# Building a Small Helical Binder for a Fern Bet v I-Family Protein

The target is a Bet v I/Major latex protein domain-containing protein from the fern Ceratopteris richardii, possibly just one domain of it. Its family is named after the major birch pollen allergen.

Target sequence: MAAVQLIQVKGEVAQPAEKVWRCLVKYMDTEVQASMPNHFTSIRNVQGPPLTPGSIVMTTYGQEFPHYKFVKFRWDEINHEEHRFKGTVIDGGLLNKHFSHLSCTFNIQPGPTAESCVMVFGIEYVDKHDHAEHHILTEEVEKFISMFEAHLCNKN

The binder is a minibinder of 68 residues. The positions discussed here lie on its first two helices and the short loop between them.

Starting design: MTREQYKTILDLSEIAIEYDSPELFKTAMRIIDKRLEEDEDDSEESKSYKKKLKNLKIVLEKLYNELQ

A model of the two together, with the target as the first chain:
């Protein structure tokens, strides 16, 4: 029986946690595609309303991300008061090729001051075979963090 | 209440309205209730945001009831 694995990718941000959360929610909903148009060709809700447990978002990828064509992601939990979410890849990406289970979590941890925080992205997975292709998972998350941090610098 | 907490509620409410989402209306109203009940910031800026949120909740509740 394959064990559940967890990878965390952290991003320190010189912004208050509430601002980071507000901007992230809006970024994921409407702004991320425009900020990365060669990476994402489409981001659409294909089932249910946005940002709602049970709803499904389909992301299609462009030429700057050659590893897979699409991902369907189901929201499992979103907590606006605690600044956290969880969702599961239900189709596409590296699911069924390299992993039998793939989910993403997010939370915000306190930074050294009230004007800073740490974004914590968690990747939970179960390997389908013995291999070490988890670097693709962290590469995508690290790219997202970098682009989002740049986006935050342009927000008031 | 901070400016960012206030703006988070505004942004969530805007999304609820755009999609006519009963669940997002309920979430926004619940967060408003929690902030009004639990926030202890008595600054004039915070009091101003709380007044605006009381008015916003009235609008959200009306729109939510129209969807039911």
């Amino acid at each position: 029986m394959a064990a559940v694995q967890l990878i965390q990718v952290k991003g320190e941000v010189a912004q208050p946690a509430e601002k980071v959360w507000r901007c992230l929610v809006k970024y994921m909903d409407t702004e991320v595609q425009a900020s990365m148009p060669n990476h994402f060709t489409s981001i659409r809700n294909v089932q249910g309303p946005p940002l709602t447990p049970g709803s499904i978002v389909m992301t299609t990828y462009g030429q700057e991300f050659p590893h897979y064509k699409f991902v369907k992601f189901r929201w499992d939990e979103i907590n606006h008061e605690e600044h956290r979410f969880k969702g599961t890849v239900i189709d596409g990406g590296l699911l069924n090729k390299h992993f039998s289970h793939l989910s993403c979590t997010f939370n915000i941890q306190p930074g050294p001051t009230a004007e800073s925080c740490v974004m914590v992205f968690g990747i939970e997975y179960v390997d389908k075979h013995d291999h070490a292709e988890h670097h693709i998972l962290t590469e995508e998350v690290e790219k997202f963090i970098s682009m989002f941090e740049a986006h935050l610098c342009n927000k008031n | 209440m901070t400016r960012e907490q206030y703006k988070t509620i505004l942004d969530l409410s805007e999304i609820a309205i755009e999609y006519d989402s009963p669940e997002l209306f309920k979430t926004a109203m619940r967060i408003i209730d929690k902030r009004l009940e639990e926030d202890e910031d008595d600054s004039e800026e915070s009091k101003s945001y709380k007044k605006k949120l009381k008015n916003l909740k009235i609008v959200l509740e009306k729109l939510y009831n129209e969807l039911q």

At the outset, the model can't settle on a trustworthy placement for this design against the target. Its starting contacts therefore can't be read, and the first comparison has to lean on what the mutant shows. Everything below, structures and outcomes alike, is computed rather than measured, and real experiments could disagree. Each mutant is compared with the best design so far, and a swap is carried forward only when its mutant takes over that place.

1. The first mutant is E18R + E23Q, with one swap near the end of helix 1 and the other near the start of helix 2. It comes out ahead in the prediction and becomes the best design so far. The binder now has a readable pose, in which R18 forms a salt bridge with the target's D29 and Q23 rests against the target's T52. The new positive charge suits acidic D29, which probably helps, while Q23 is neutral where E23 was charged. The two swaps came together, so their shares can't be separated.

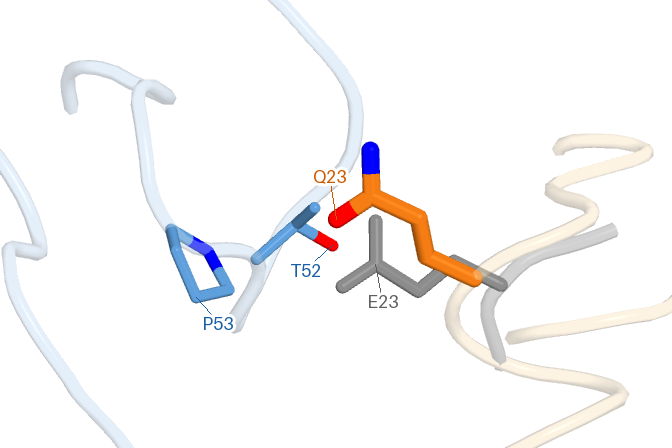
Close-up of E23Q, with the old side chain in gray, the new one in orange and the target's T52 and P53 in blue. Only one of the repeated predictions is pictured each time, with dashes for its possible hydrogen bonds; some don't hold up in repeat predictions, and the text doesn't count them.

2. Next is K7H, on the target-facing side of helix 1. Predicted binding is essentially unchanged, so K7 stays. Lysine lies against the target's R22, and histidine does the same. Lysine and arginine are both positively charged, so K7 has no charge attraction to offer here. That may be why exchanging it for a smaller, less strongly charged ring costs so little.

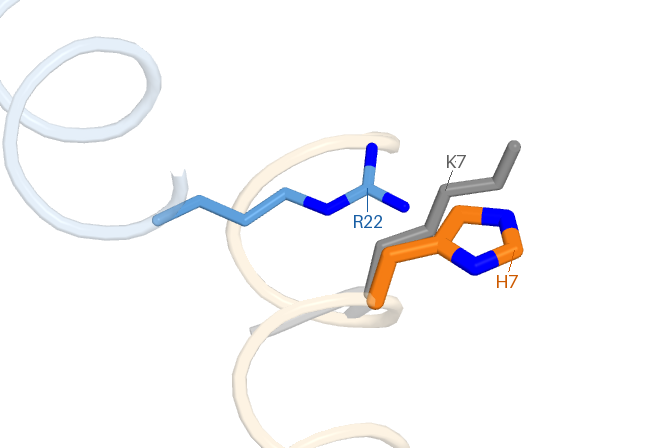
Close-up of K7H beside the target's R22.

3. T27V + K34Y changes two positions on helix 2. The mutant falls far behind in the prediction and is dropped. In the best design so far, T27 touches the target's H80 and K34 lies along the target's E81. With both swaps in place, the model no longer gives a pose that can be trusted, so the new side chains have no contacts to report. Tyrosine lacks the positive charge that lysine holds near acidic E81, which may contribute, but the pair doesn't show which swap does the damage.

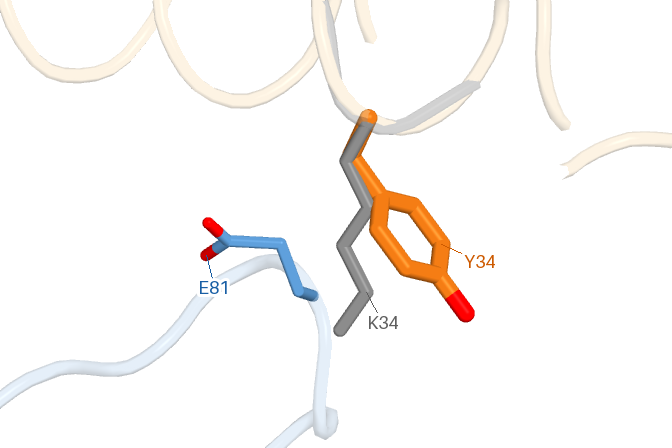
Close-up of K34Y, laid onto the earlier design's pose, with the target's E81.

4. T27D returns to position 27 with a single swap. This mutant comes out ahead in the prediction, and D27 is carried forward. Threonine's contact with the target's H80 disappears, and aspartate makes no lasting contact with the target in its place. The gain therefore belongs to this swap, but the contacts don't explain it.

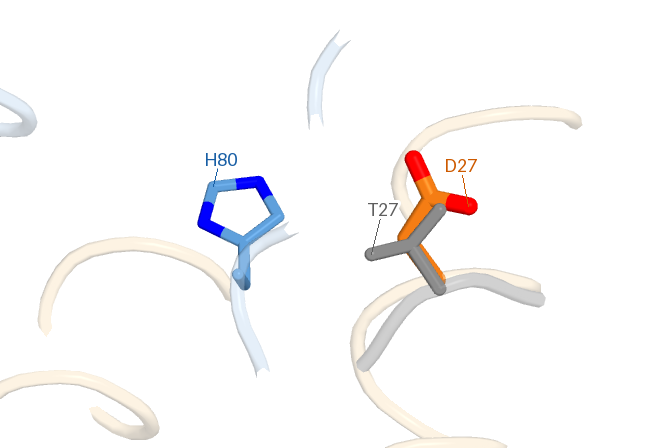
Close-up of T27D near the target's H80.

5. R18L + R30S removes an arginine from each of the two helices. Predicted binding is far weaker, and both arginines stay. R18 pairs with the target's D29, and R30 forms a salt bridge with the target's E81. Neither leucine nor serine carries a charge, so neither can replace those pairings, and the mutant loses its reliable pose. Losing two charge pairs at once is a likely reason, though the trial can't say which matters more.

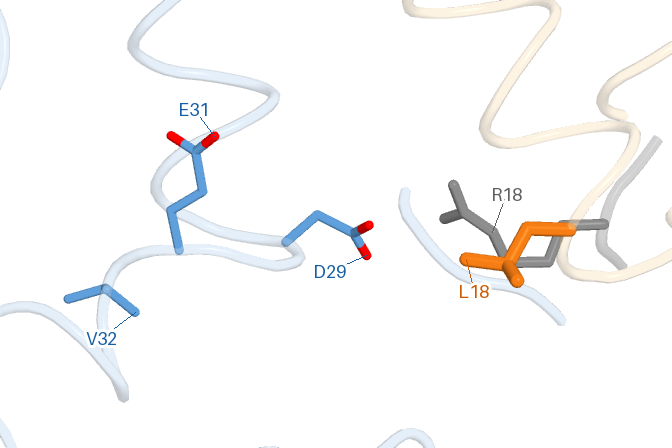
Close-up of R18L with the target's D29, E31 and V32.

6. I15V + L24R trims a side chain on helix 1 and puts a charge on helix 2. The modelled interface deteriorates badly, and the best design so far stands. There, I15 lies against the target's D29, while L24 nestles against P50 and L51 on a target loop. No dependable pose remains after the swaps. Arginine is a poor match for the greasy surface of P50 and L51, so L24R is the easier one to suspect, but I15V can't be cleared.

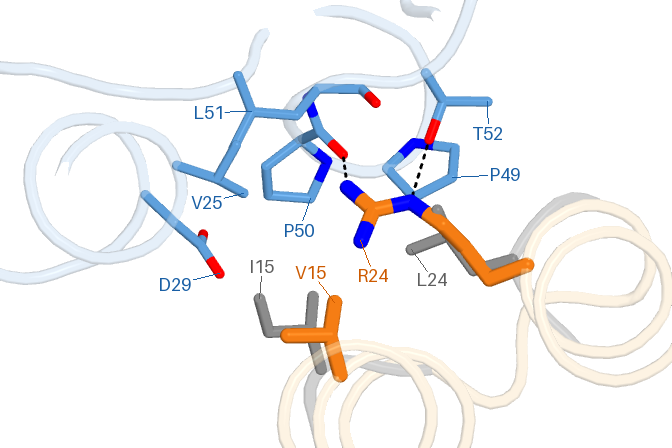
Close-up of I15V and L24R with the target's V25, D29, P49, P50, L51 and T52.

7. S21V is a single swap in the loop joining the two helices. It leaves the mutant far behind in the prediction, so serine is kept. S21 sits against the target's P49, and the valine version has no pose firm enough to show what replaces that contact. Valine is bulkier than serine, and the loop may lack room for it at this spot.

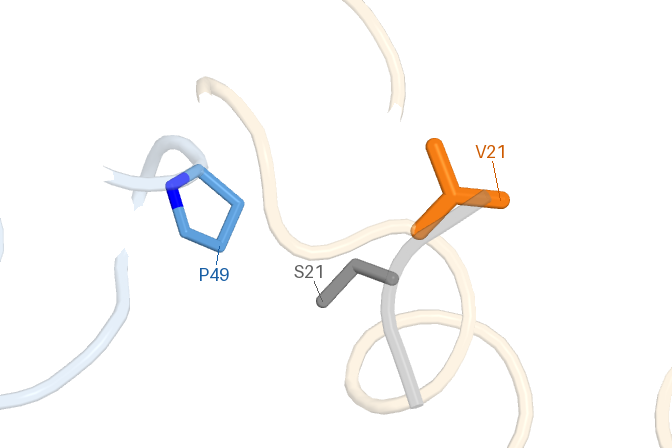
Close-up of S21V, laid onto the earlier design's pose, with the target's P49.

8. K7M + I31L pairs a swap on helix 1 with one on helix 2. Predicted binding is far stronger, and both swaps are carried forward. At their own positions little appears to change: M7 still lies against the target's R22, and L31 still covers H80 and E81, as isoleucine did. The visible gains are nearby, where R30 now also packs along E81 and the side chain of R35 hydrogen-bonds to the target's backbone at H80 and E81. Methionine also removes a positive charge from beside R22, which may help. The credit belongs to the pair.

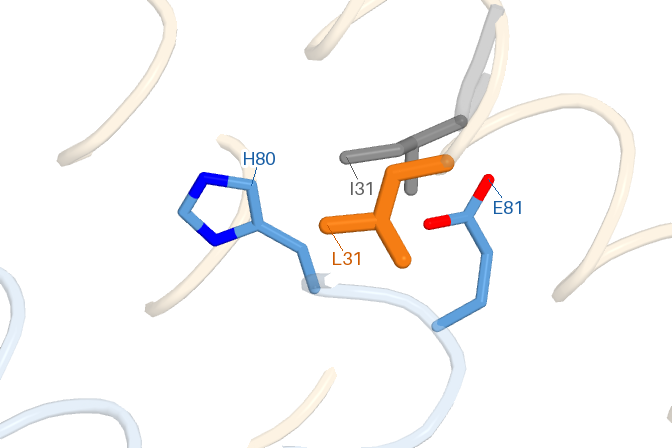
Close-up of I31L against the target's H80 and E81.

9. L12Q + R30Y alters one contact position on each helix. The mutant comes out far behind, and neither swap is kept. L12 rests on the target's H80, while R30 both packs against E81 and forms a salt bridge with it. The changed design has no pose worth reading. Glutamine is more polar than leucine and tyrosine has no positive charge to offer E81, so either swap could plausibly hurt.

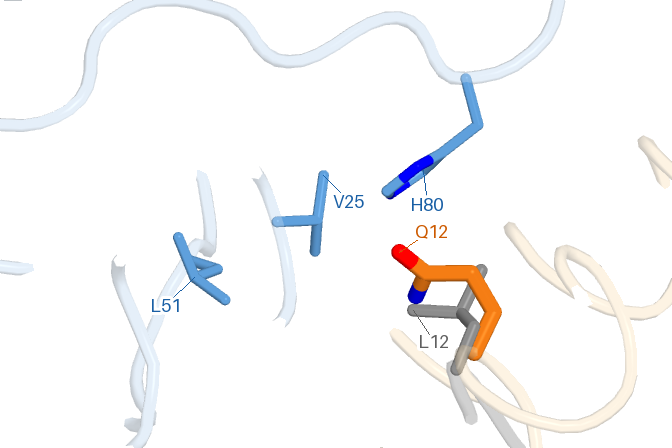
Close-up of L12Q with the target's V25, L51 and H80.

10. L24F tests position 24 by itself, with a larger side chain that is still greasy. Predicted binding is much weaker, and L24 remains. Leucine's contacts with the target's P50 and L51 can't be traced in the mutant, which has no trustworthy pose. Since phenylalanine is also hydrophobic, its greater bulk is the likelier problem.

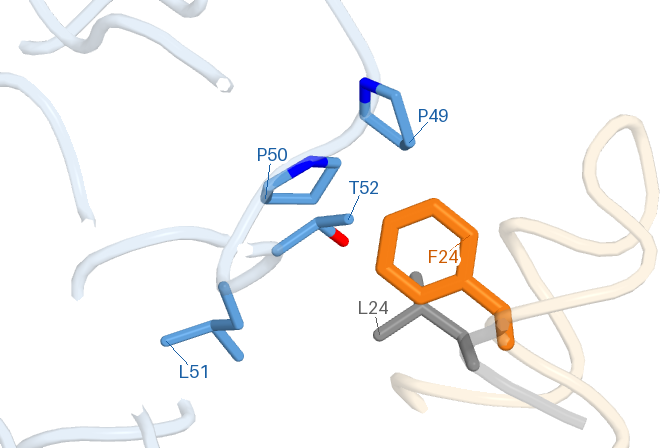
Close-up of L24F, laid onto the earlier design's pose, with the target's P49, P50, L51 and T52.

11. E4D + R35Y shortens an acid on helix 1 and replaces an arginine on helix 2. The mutant comes out behind, so the best design so far is unchanged. D4 still touches the target's E18 and K19 but loses glutamate's salt bridge with R22. Y35 keeps a hydrogen bond to the target's E18, yet gives up arginine's salt bridge there and its hydrogen bonds to the backbone of H80 and E81. D27 gains a contact with H80, which doesn't make up the difference. Losing the positive charge at position 35 is a reasonable suspect.

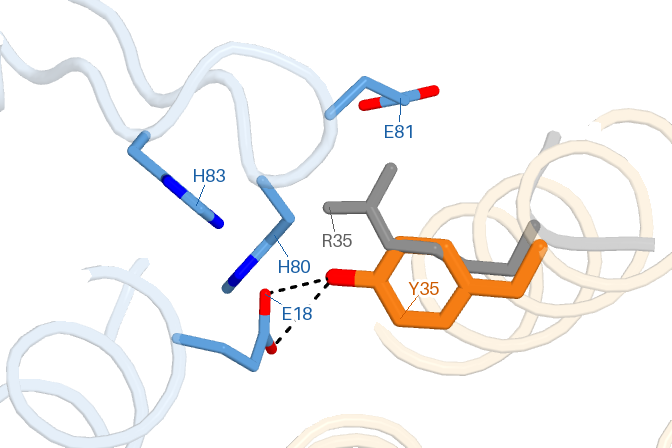
Close-up of R35Y with the target's E18, H80, E81 and H83.

12. E4A + L24V shortens two side chains, one on each helix. The modelled interface deteriorates, and both original residues stay. A4 keeps only the contact with the target's E18, losing K19 and the salt bridge with R22. V24 merely grazes P50, L51 and T52. Y19 also loses its hydrogen bond to the target's N45, and R35 loses some of its hold on H80 and E81, while D27 gains contact with H80. Valine's smaller size may leave the proline-leucine patch poorly filled, but this pair alone doesn't prove it.

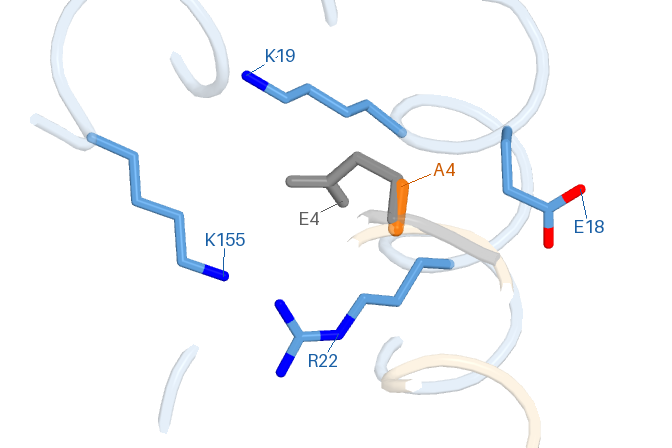
Close-up of E4A with the target's E18, K19, R22 and K155.

13. E4Q neutralizes the acid at position 4 and changes little else in size. Predicted binding holds level, and glutamate stays. Q4 still lies against the target's E18 and K19, but the salt bridge with R22 is gone. That charge pair seems to add little on its own, perhaps because glutamate also sits close to the target's like-charged E18.

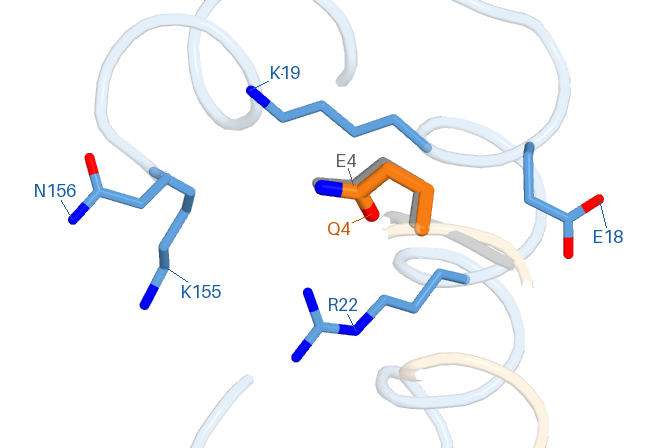
Close-up of E4Q with the target's E18, K19, R22, K155 and N156.

14. E4A, now without a partner, cuts the same side chain back much further. The prediction again shows no real difference, so E4 is retained. Alanine touches only the target's E18, and Y19 loses its packing on P49. With E4A neutral by itself, the earlier setback alongside L24V points toward position 24, or toward the two changes acting together.

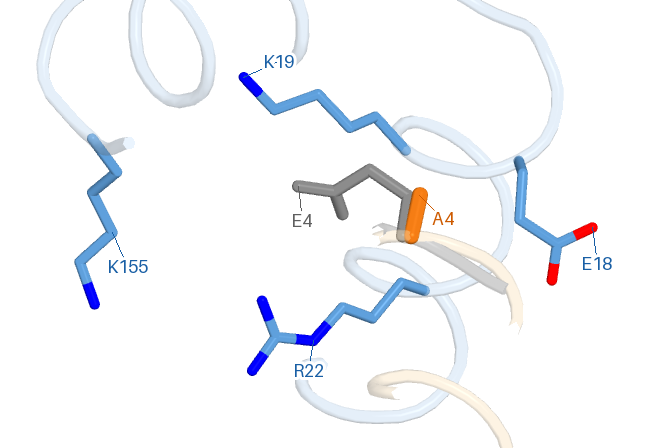
Close-up of E4A as a single swap, with the target's E18, K19, R22 and K155.

15. Q5R adds a positive charge to helix 1. It comes out behind in the prediction, and glutamine stays. Both side chains pack against the target's E18. An arginine might be expected to suit that acid, yet no salt bridge appears, and the contacts don't explain the loss.

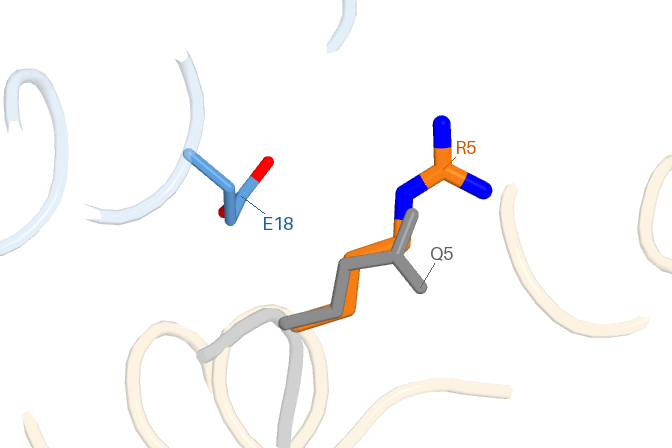
Close-up of Q5R beside the target's E18.

16. M7Y + T8H places two rings side by side on helix 1. Predicted binding is weaker, and neither swap is adopted. Y7 still lies on the target's R22. H8 has more contacts than T8 had, with hydrogen bonds to E18, W21 and H80 where threonine bonded only to E18. Meanwhile, R35 loses its hydrogen bond to the backbone of H80. The added bulk may disturb the fit, and a longer list of contacts clearly doesn't guarantee a better prediction.

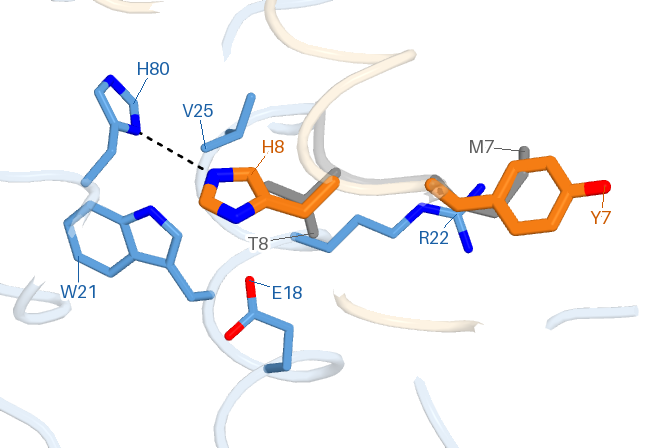
Close-up of M7Y and T8H with the target's E18, W21, R22, V25 and H80.

The overall best is therefore the mutant from the eighth trial, which carries E18R, E23Q, T27D, K7M and I31L. It is predicted to bind far better than the starting design, and its modelled pose is confident.

Final design: MTREQYMTILDLSEIAIRYDSPQLFKDAMRLIDKRLEEDEDDSEESKSYKKKLKNLKIVLEKLYNELQ

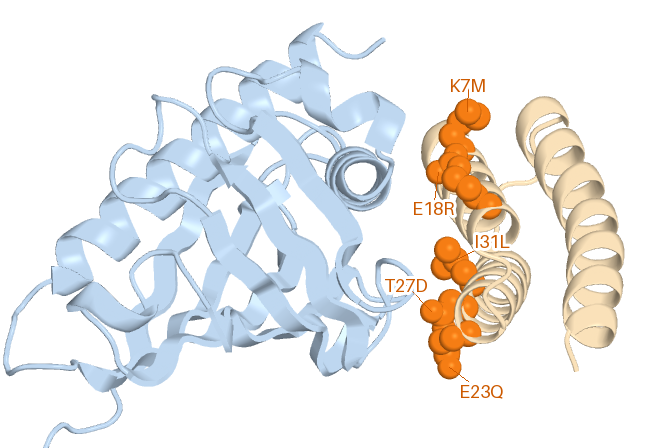
The whole final complex, with the target in pale blue, the binder in pale orange and the side chains that differ from the start as orange spheres.

What does this target want from a binder? The predictions favor a greasy center framed by well-placed charges. Position 24 has the clearest rule: leucine suits the target's P50 and L51, phenylalanine fails alone, and arginine and valine both appear in losing pairs. Leucines at 12 and 31 cover H80, and L31 also reaches E81, though neither position was tested alone.

Around that center, the target's acids favor positive partners: R18 for D29, R30 and K34 for E81, and R35 for E18. Every mutant that removed one of these charges fell behind, but always with a second swap, so the rule is likely rather than proven. Near R22, methionine at 7 belongs to the best design, though its share of the gain is unknown. Position 4 is forgiving, since glutamine and alanine each do about as well as glutamate.

The predictions advise against valine at loop position 21, where small serine meets P49, and against arginine at 5. Aspartate at 27 is favored for reasons the contacts don't reveal. Above all, they caution against oversized or charged side chains at 24, and against giving up the arginines that face the target's acids.